Reshaping a nanobody against a TetR family regulator

The nanobody covered a mostly helical surface, where aromatic and aliphatic side chains lay among acidic ones, on a Streptomyces protein containing a TetR family transcriptional regulator C-terminal domain. All structures and binding outcomes here were computed, not measured.

Target: MHTVMEKMDEEWKRIFTSLIEEGMARDEFHCADARAATWRITLFLDGLAVQMIARRGVPKKKKKEAAAWMREHAAAELGIDVESLGSRR

Starting binder: QVQLQESGGGLVQPGGSLRLSCAASGSTFGFDTMGWYRQAPGKQRELVAAIHILGLTKYADSVKGRFTISRDNAKNTVYLQMNSLKPEDTAVYYCTAREQGSSPTYWGQGTQVTVSS

Predicted structure:
Amino acid sequence: MHTVMEKMDEEWKRIFTSLIEEGMARDEFHCADARAATWRITLFLDGLAVQMIARRGVPKKKKKEAAAWMREHAAAELGIDVESLGSRR
Amino acid sequence: QVQLQESGGGLVQPGGSLRLSCAASGSTFGFDTMGWYRQAPGKQRELVAAIHILGLTKYADSVKGRFTISRDNAKNTVYLQMNSLKPEDTAVYYCTAREQGSSPTYWGQGTQVTVSS
Repeated sequence: MHTVMEKMDEEWKRIFTSLIEEGMARDEFHCADARAATWRITLFLDGLAVQMIARRGVPKKKKKEAAAWMREHAAAELGIDVESLGSRR
Repeated sequence: QVQLQESGGGLVQPGGSLRLSCAASGSTFGFDTMGWYRQAPGKQRELVAAIHILGLTKYADSVKGRFTISRDNAKNTVYLQMNSLKPEDTAVYYCTAREQGSSPTYWGQGTQVTVSS
């Protein structure tokens, strides 16, 4: 049971870590540890989901603020301005 | 419960194009990552493309420049535009998504893509 879930969770973290490493190699991201940044970003997103999406009575305005916090947190972890965090495909 | 429904697979000639779609339903938290894996007969399942809710994308080297992943967060739908298809792209393509908050990964049933003359 744990083995299958652990493999998939590790794969997603590996994928996101590799995205950060690629950005670091292109001098687009500036962080000390891509794996640590992956963990902190993922934990922050999970916490926002539990605290802002699942909780009753959270206003739409606060949910919108949470989306902005998500982007600001990720930008800080990646050492970039939040405006630089975008959809380059 | 969460369900992923793929569509858009089929038979196409080399050099042709296909667009895969995957609609997700039943999620409480939405998905931080959505993506596509493929498996050819006798081969291991491999990542094709992934897209994070933050907009970051990852592609397998073998598909860079030919495939484009995108997502519509309002519809919980991920797309894979496949151009310049080659016989080696022949595989079952699986939609996958990681639900935010609880970390389960969900998989679609798969859709066959066959690239042949």

Numbering runs sequentially along each chain, not by an antibody scheme. The binder's three variable loops, CDR1 to CDR3, shared the interface with its framework, and every change was made to the working design, the best binder so far.

With proline in place of Arg98, the predicted hold on the target was looser than the starting design's. This CDR3 arginine had lain against target Trp12 and formed salt bridges with Asp9 and Asp46. Proline kept no stable contact and the binder shifted, so the lost contacts or a constrained backbone may have been responsible.

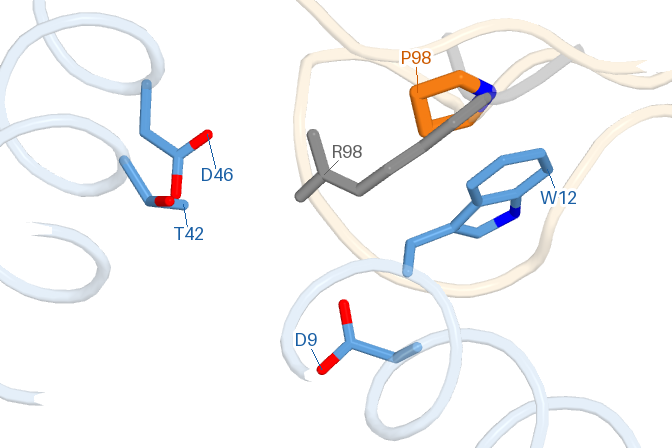
Proline (orange) in place of Arg98 (gray), with target Asp9, Trp12 and Asp46 (blue). Only one of the repeated predictions is pictured each time, with dashes for its possible hydrogen bonds; the description keeps to bonds found in a majority of the models.

The variant with threonine in place of Gln100 was predicted to bind much like the working design and was set aside. Both side chains reached from CDR3 to target Leu45 and Ala49.

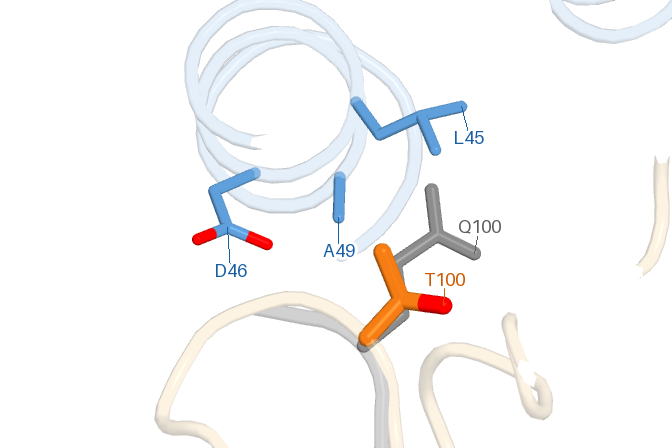
Threonine in place of Gln100, with target Leu45, Asp46 and Ala49.

Isoleucine in place of Asp32, with tyrosine in place of Gly55, made modelled binding far weaker. The CDR1 aspartate had sat near target Asp46, and the CDR2 glycine had grazed target Arg88. The variant could not be placed reliably, leaving the cause unclear.

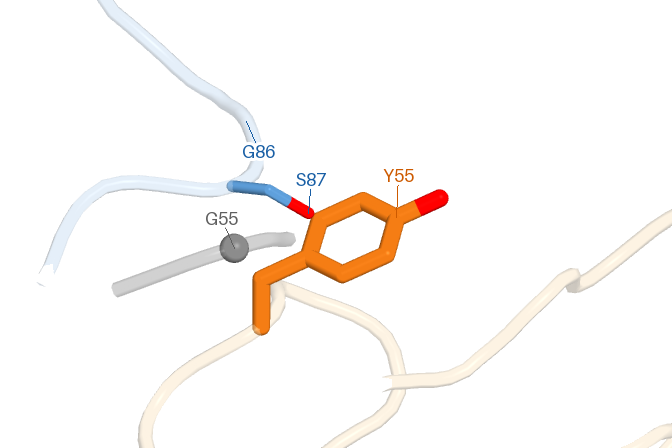
Tyrosine in place of Gly55, with target Gly86 and Ser87.

Alanine in place of Thr57 was expected to strengthen the complex, and it entered the working design. This CDR2 position brushed target Leu19 before, and Leu19 and Arg89 afterwards. Such faint contacts did not explain the gain.

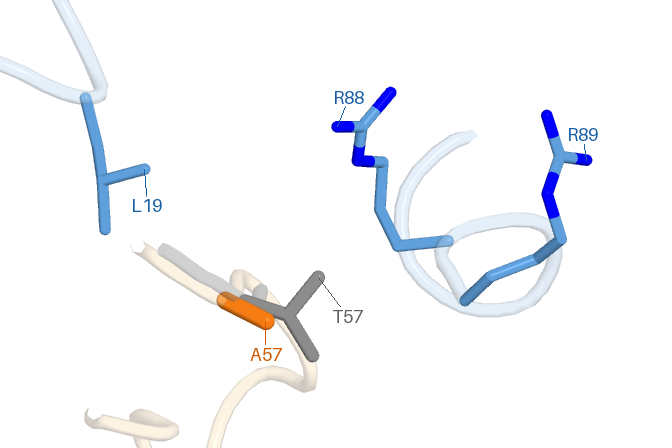
Alanine in place of Thr57, with target Leu19, Arg88 and Arg89.

With tryptophan in place of Leu54 and methionine in place of Arg98, the predicted hold was far looser than the working design's. The CDR2 leucine had rested on target Arg71 and Ala74, and the arginine had paired with target Asp9 and Asp46. No dependable arrangement emerged. Tryptophan may have been too bulky, but neither change was tested alone.

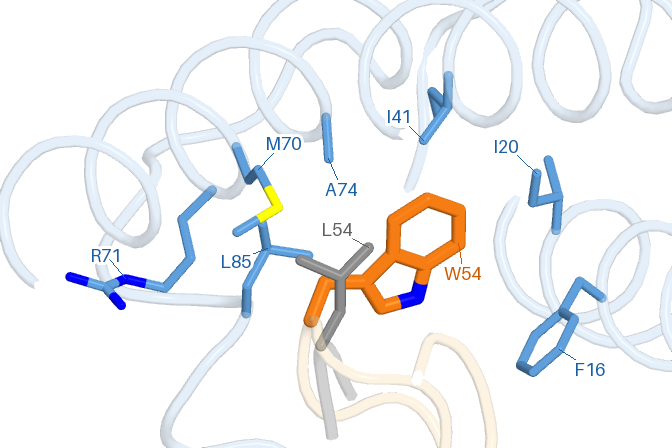
Tryptophan in place of Leu54, with target Phe16, Arg71 and Ala74.

The variant with asparagine in place of Phe29 and histidine in place of Ser102 was predicted to bind about as before and was not kept. In CDR1, packing against target Ala49 and Val50 gave way to glancing contacts, while position 102 in CDR3 lost its hydrogen bonds to target Asp46. Those interactions appeared dispensable.

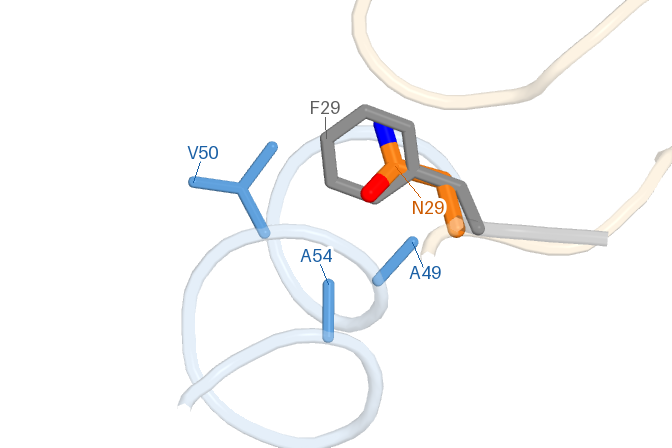
Asparagine in place of binder Phe29, with target Ala49, Val50 and Ala54.

Isoleucine in place of Leu54, with methionine in place of Gln100, made computed binding stronger, and both were carried forward. Isoleucine retained target Ala74 and exchanged Arg71 for Phe16 and Leu85. Methionine reached target Leu45 and Met70, whereas glutamine had met Ala49. Better burial of nonpolar surface probably helped, although the credit could not be divided.

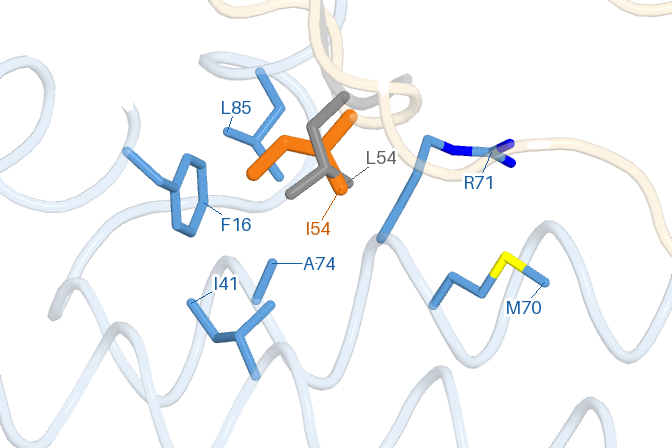
Isoleucine in place of Leu54, with target Phe16, Ala74 and Leu85.

Alanine in place of Lys58, with tryptophan in place of Arg98, was expected to leave the complex about as stable, and neither was adopted. Position 58 in CDR2 kept target Leu19 but lost Ile15, a hydrogen bond to Ser18 and a salt bridge to Glu22. Tryptophan gave up the bridge to target Asp46 but lay against Asp9, Trp12 and Lys13. New packing may have offset the lost charge pairs.

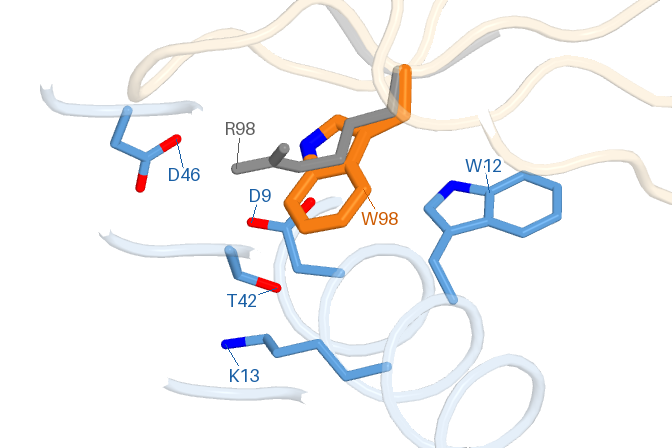
Tryptophan in place of Arg98, with target Asp9, Trp12, Lys13 and Asp46.

With leucine in place of Asp32, the predicted hold was far looser than the working design's. Removing a negative charge near target Asp46 should have eased repulsion, yet leucine found no lasting partner. Binder Thr96 also lost target Trp12, and binder Met100 lost target Met70, though binder Phe31 gained target Ala66 and Ala67. The aspartate may have helped keep the loops in shape.

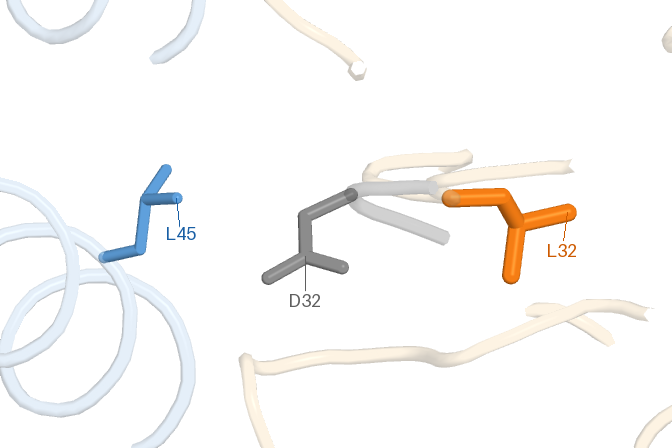
Leucine in place of Asp32, with target Leu45.

The variant with glycine in place of Ser102 was predicted to bind like the working design, so serine stayed. By then the serine had no consistent target contact, and glycine only skimmed target Asp46.

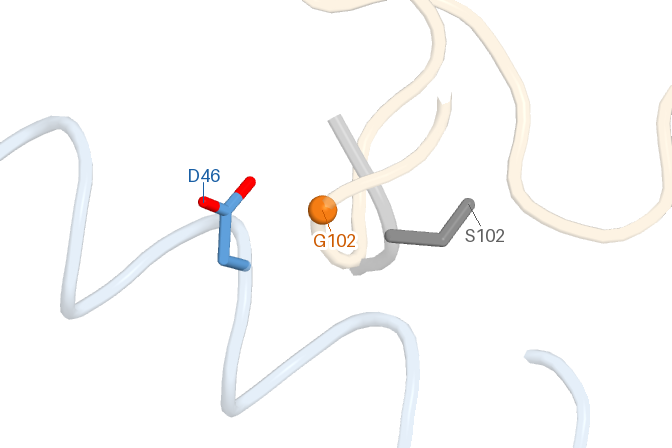
Glycine in place of Ser102, with target Asp46.

Threonine in place of Ser103 made no real difference to modelled binding and was dropped. At this peripheral CDR3 position, serine lightly touched target Asp9 and Asp46, and threonine only Asp9.

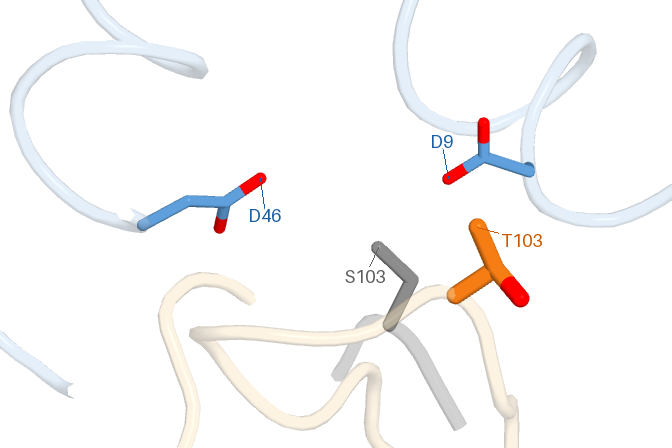
Threonine in place of Ser103, with target Asp9 and Asp46.

Valine in place of Asp32, with arginine in place of Gly101, was expected to weaken the complex greatly. Valine scarcely reached target Leu45. Arginine kept glycine's backbone hydrogen bond from CDR3 to target Asp46 and added packing there and on Val50. However, binder Arg98 lost its bridge to Asp46, and binder Met100 lost target Leu45. Given the leucine result, removing Asp32 was the likelier cause.

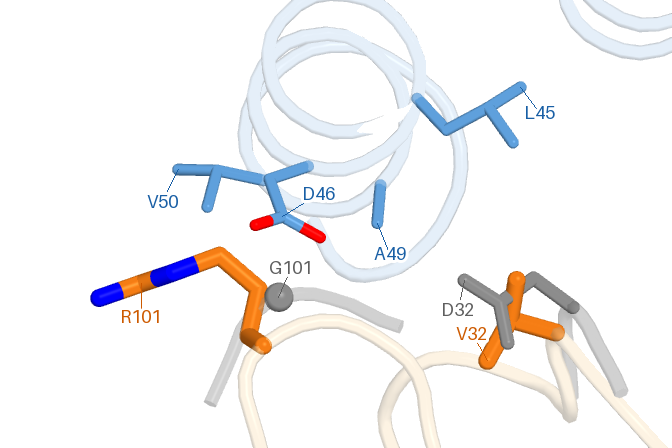
Arginine in place of Gly101 and valine in place of Asp32, with target Leu45, Asp46 and Val50.

With aspartate in place of Ala57 and valine in place of Gly101, the predicted hold was neither firmer nor looser, and the working design stood. Aspartate gained a salt bridge to target Arg89, while valine preserved the backbone bond and leaned on target Asp46 and Val50. Binder Arg98 again lost its bridge, so gains and losses may have cancelled.

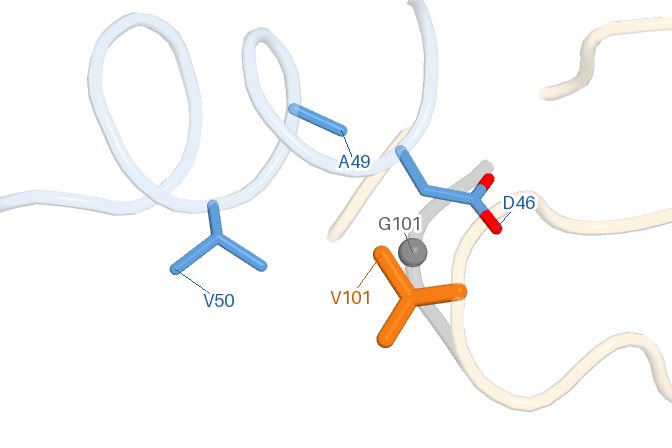
Valine in place of Gly101, with target Asp46, Ala49 and Val50.

The variant with isoleucine in place of Phe29 was predicted to bind about equally well and was not retained. Isoleucine covered target Ala49, as the ring had, and added Ala54, suggesting that an aromatic group was unnecessary.

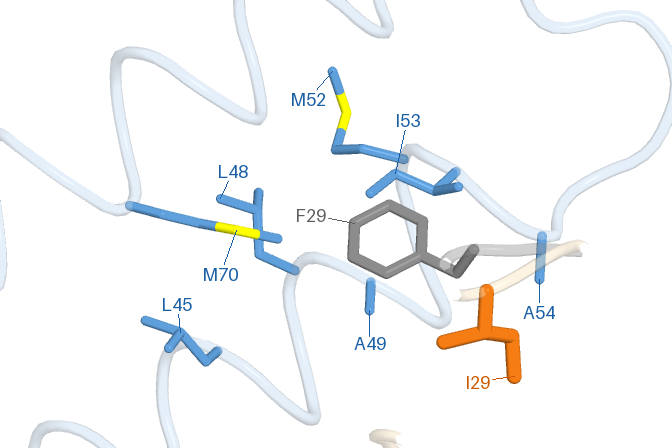
Isoleucine in place of binder Phe29, with target Ala49, Ile53 and Ala54.

Leucine in place of Thr105 made computed binding weaker. Both side chains nestled against target Met8 and Trp12 from CDR3, but only threonine hydrogen-bonded to Trp12. Leucine's lack of a hydroxyl group was the probable reason.

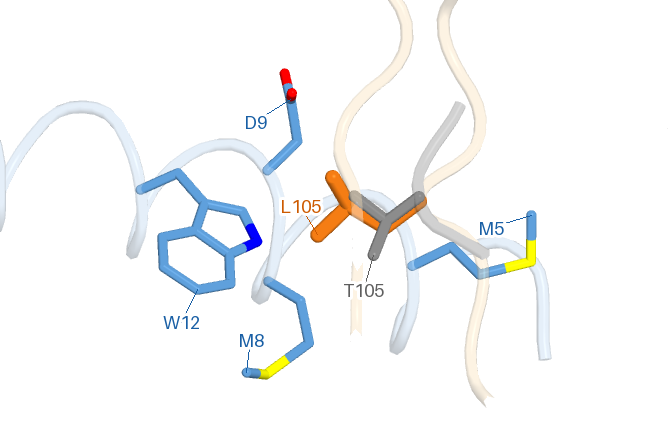
Leucine in place of Thr105, with target Met8 and Trp12.

Isoleucine in place of Phe29, with lysine in place of Arg98, was expected to leave the complex essentially as strong, and the pair went no further. Isoleucine now merely brushed target Ala49 and Ile53. Lysine stayed against target Trp12 without bridging to Asp46, again suggesting that this salt bridge was optional.

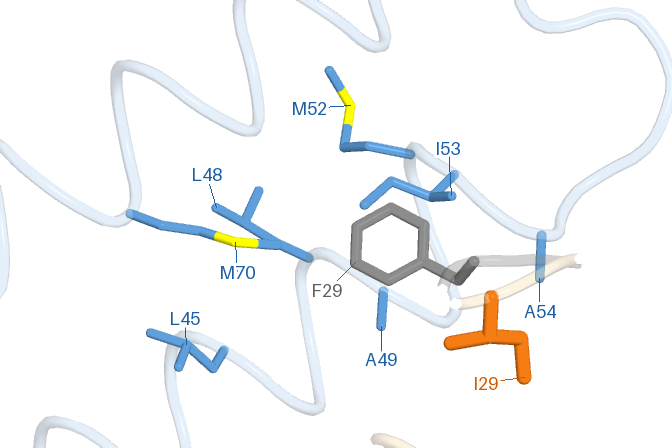
Isoleucine in place of binder Phe29, with target Ala49 and Ile53.

With alanine in place of Phe29 and methionine in place of Thr33, the predicted hold was firmer than the working design's, and both CDR1 changes were kept. Alanine reduced the packing on target Ala49 to light contact with Ala49, Ile53 and Ala54. Methionine, like threonine, lay on target Trp12. Its longer nonpolar side chain may have suited the ring better, but the contacts did not establish which change helped.

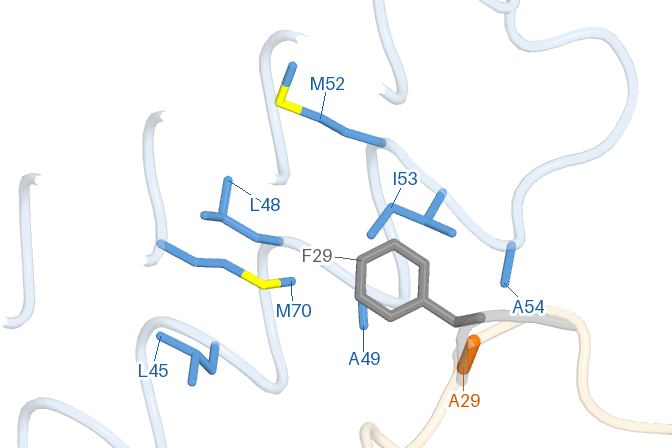
Alanine in place of binder Phe29, with target Ala49, Ile53 and Ala54.

That variant was the best overall. Carrying Ala29, Met33, Ile54, Ala57 and Met100, it was predicted to bind far better than the starting nanobody.

Final binder: QVQLQESGGGLVQPGGSLRLSCAASGSTAGFDMMGWYRQAPGKQRELVAAIHIIGLAKYADSVKGRFTISRDNAKNTVYLQMNSLKPEDTAVYYCTAREMGSSPTYWGQGTQVTVSS

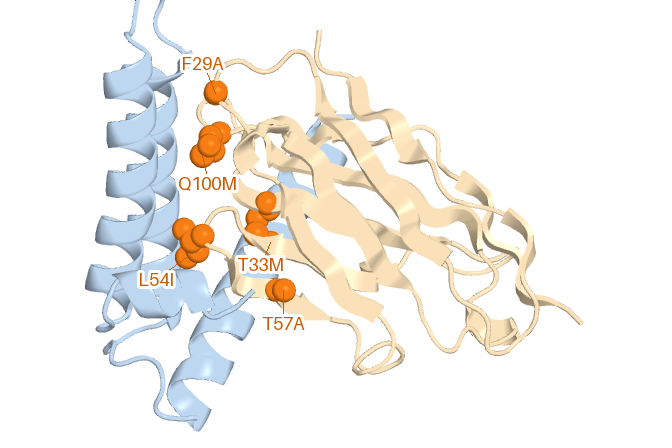
The final complex, with the target pale blue, the binder pale orange and side chains differing from the start as orange spheres.

Overall, the predictions favored covering the target's nonpolar surfaces. Binder Met33, Thr96, Arg98 and Thr105 surrounded target Trp12, with a hydrogen-bonding side chain preferred at 105 and lysine or tryptophan tolerated at 98 in paired changes. Moderately sized hydrophobic residues were favored together at 54, facing target Phe16, Ala74 and Leu85, and at 100, facing target Leu45, Ala49 and Met70. Framework Tyr37, Leu47 and Trp107 met target Glu11, Ile15 and Met8 but were never varied. Alanine sufficed at binder positions 29 and 57, and individual salt bridges seemed negotiable. The predictions argued against proline at 98, leucine at 105, tryptophan at 54 combined with methionine at 98 and, most consistently, a hydrophobic residue in place of Asp32, despite the like charge facing it on the target.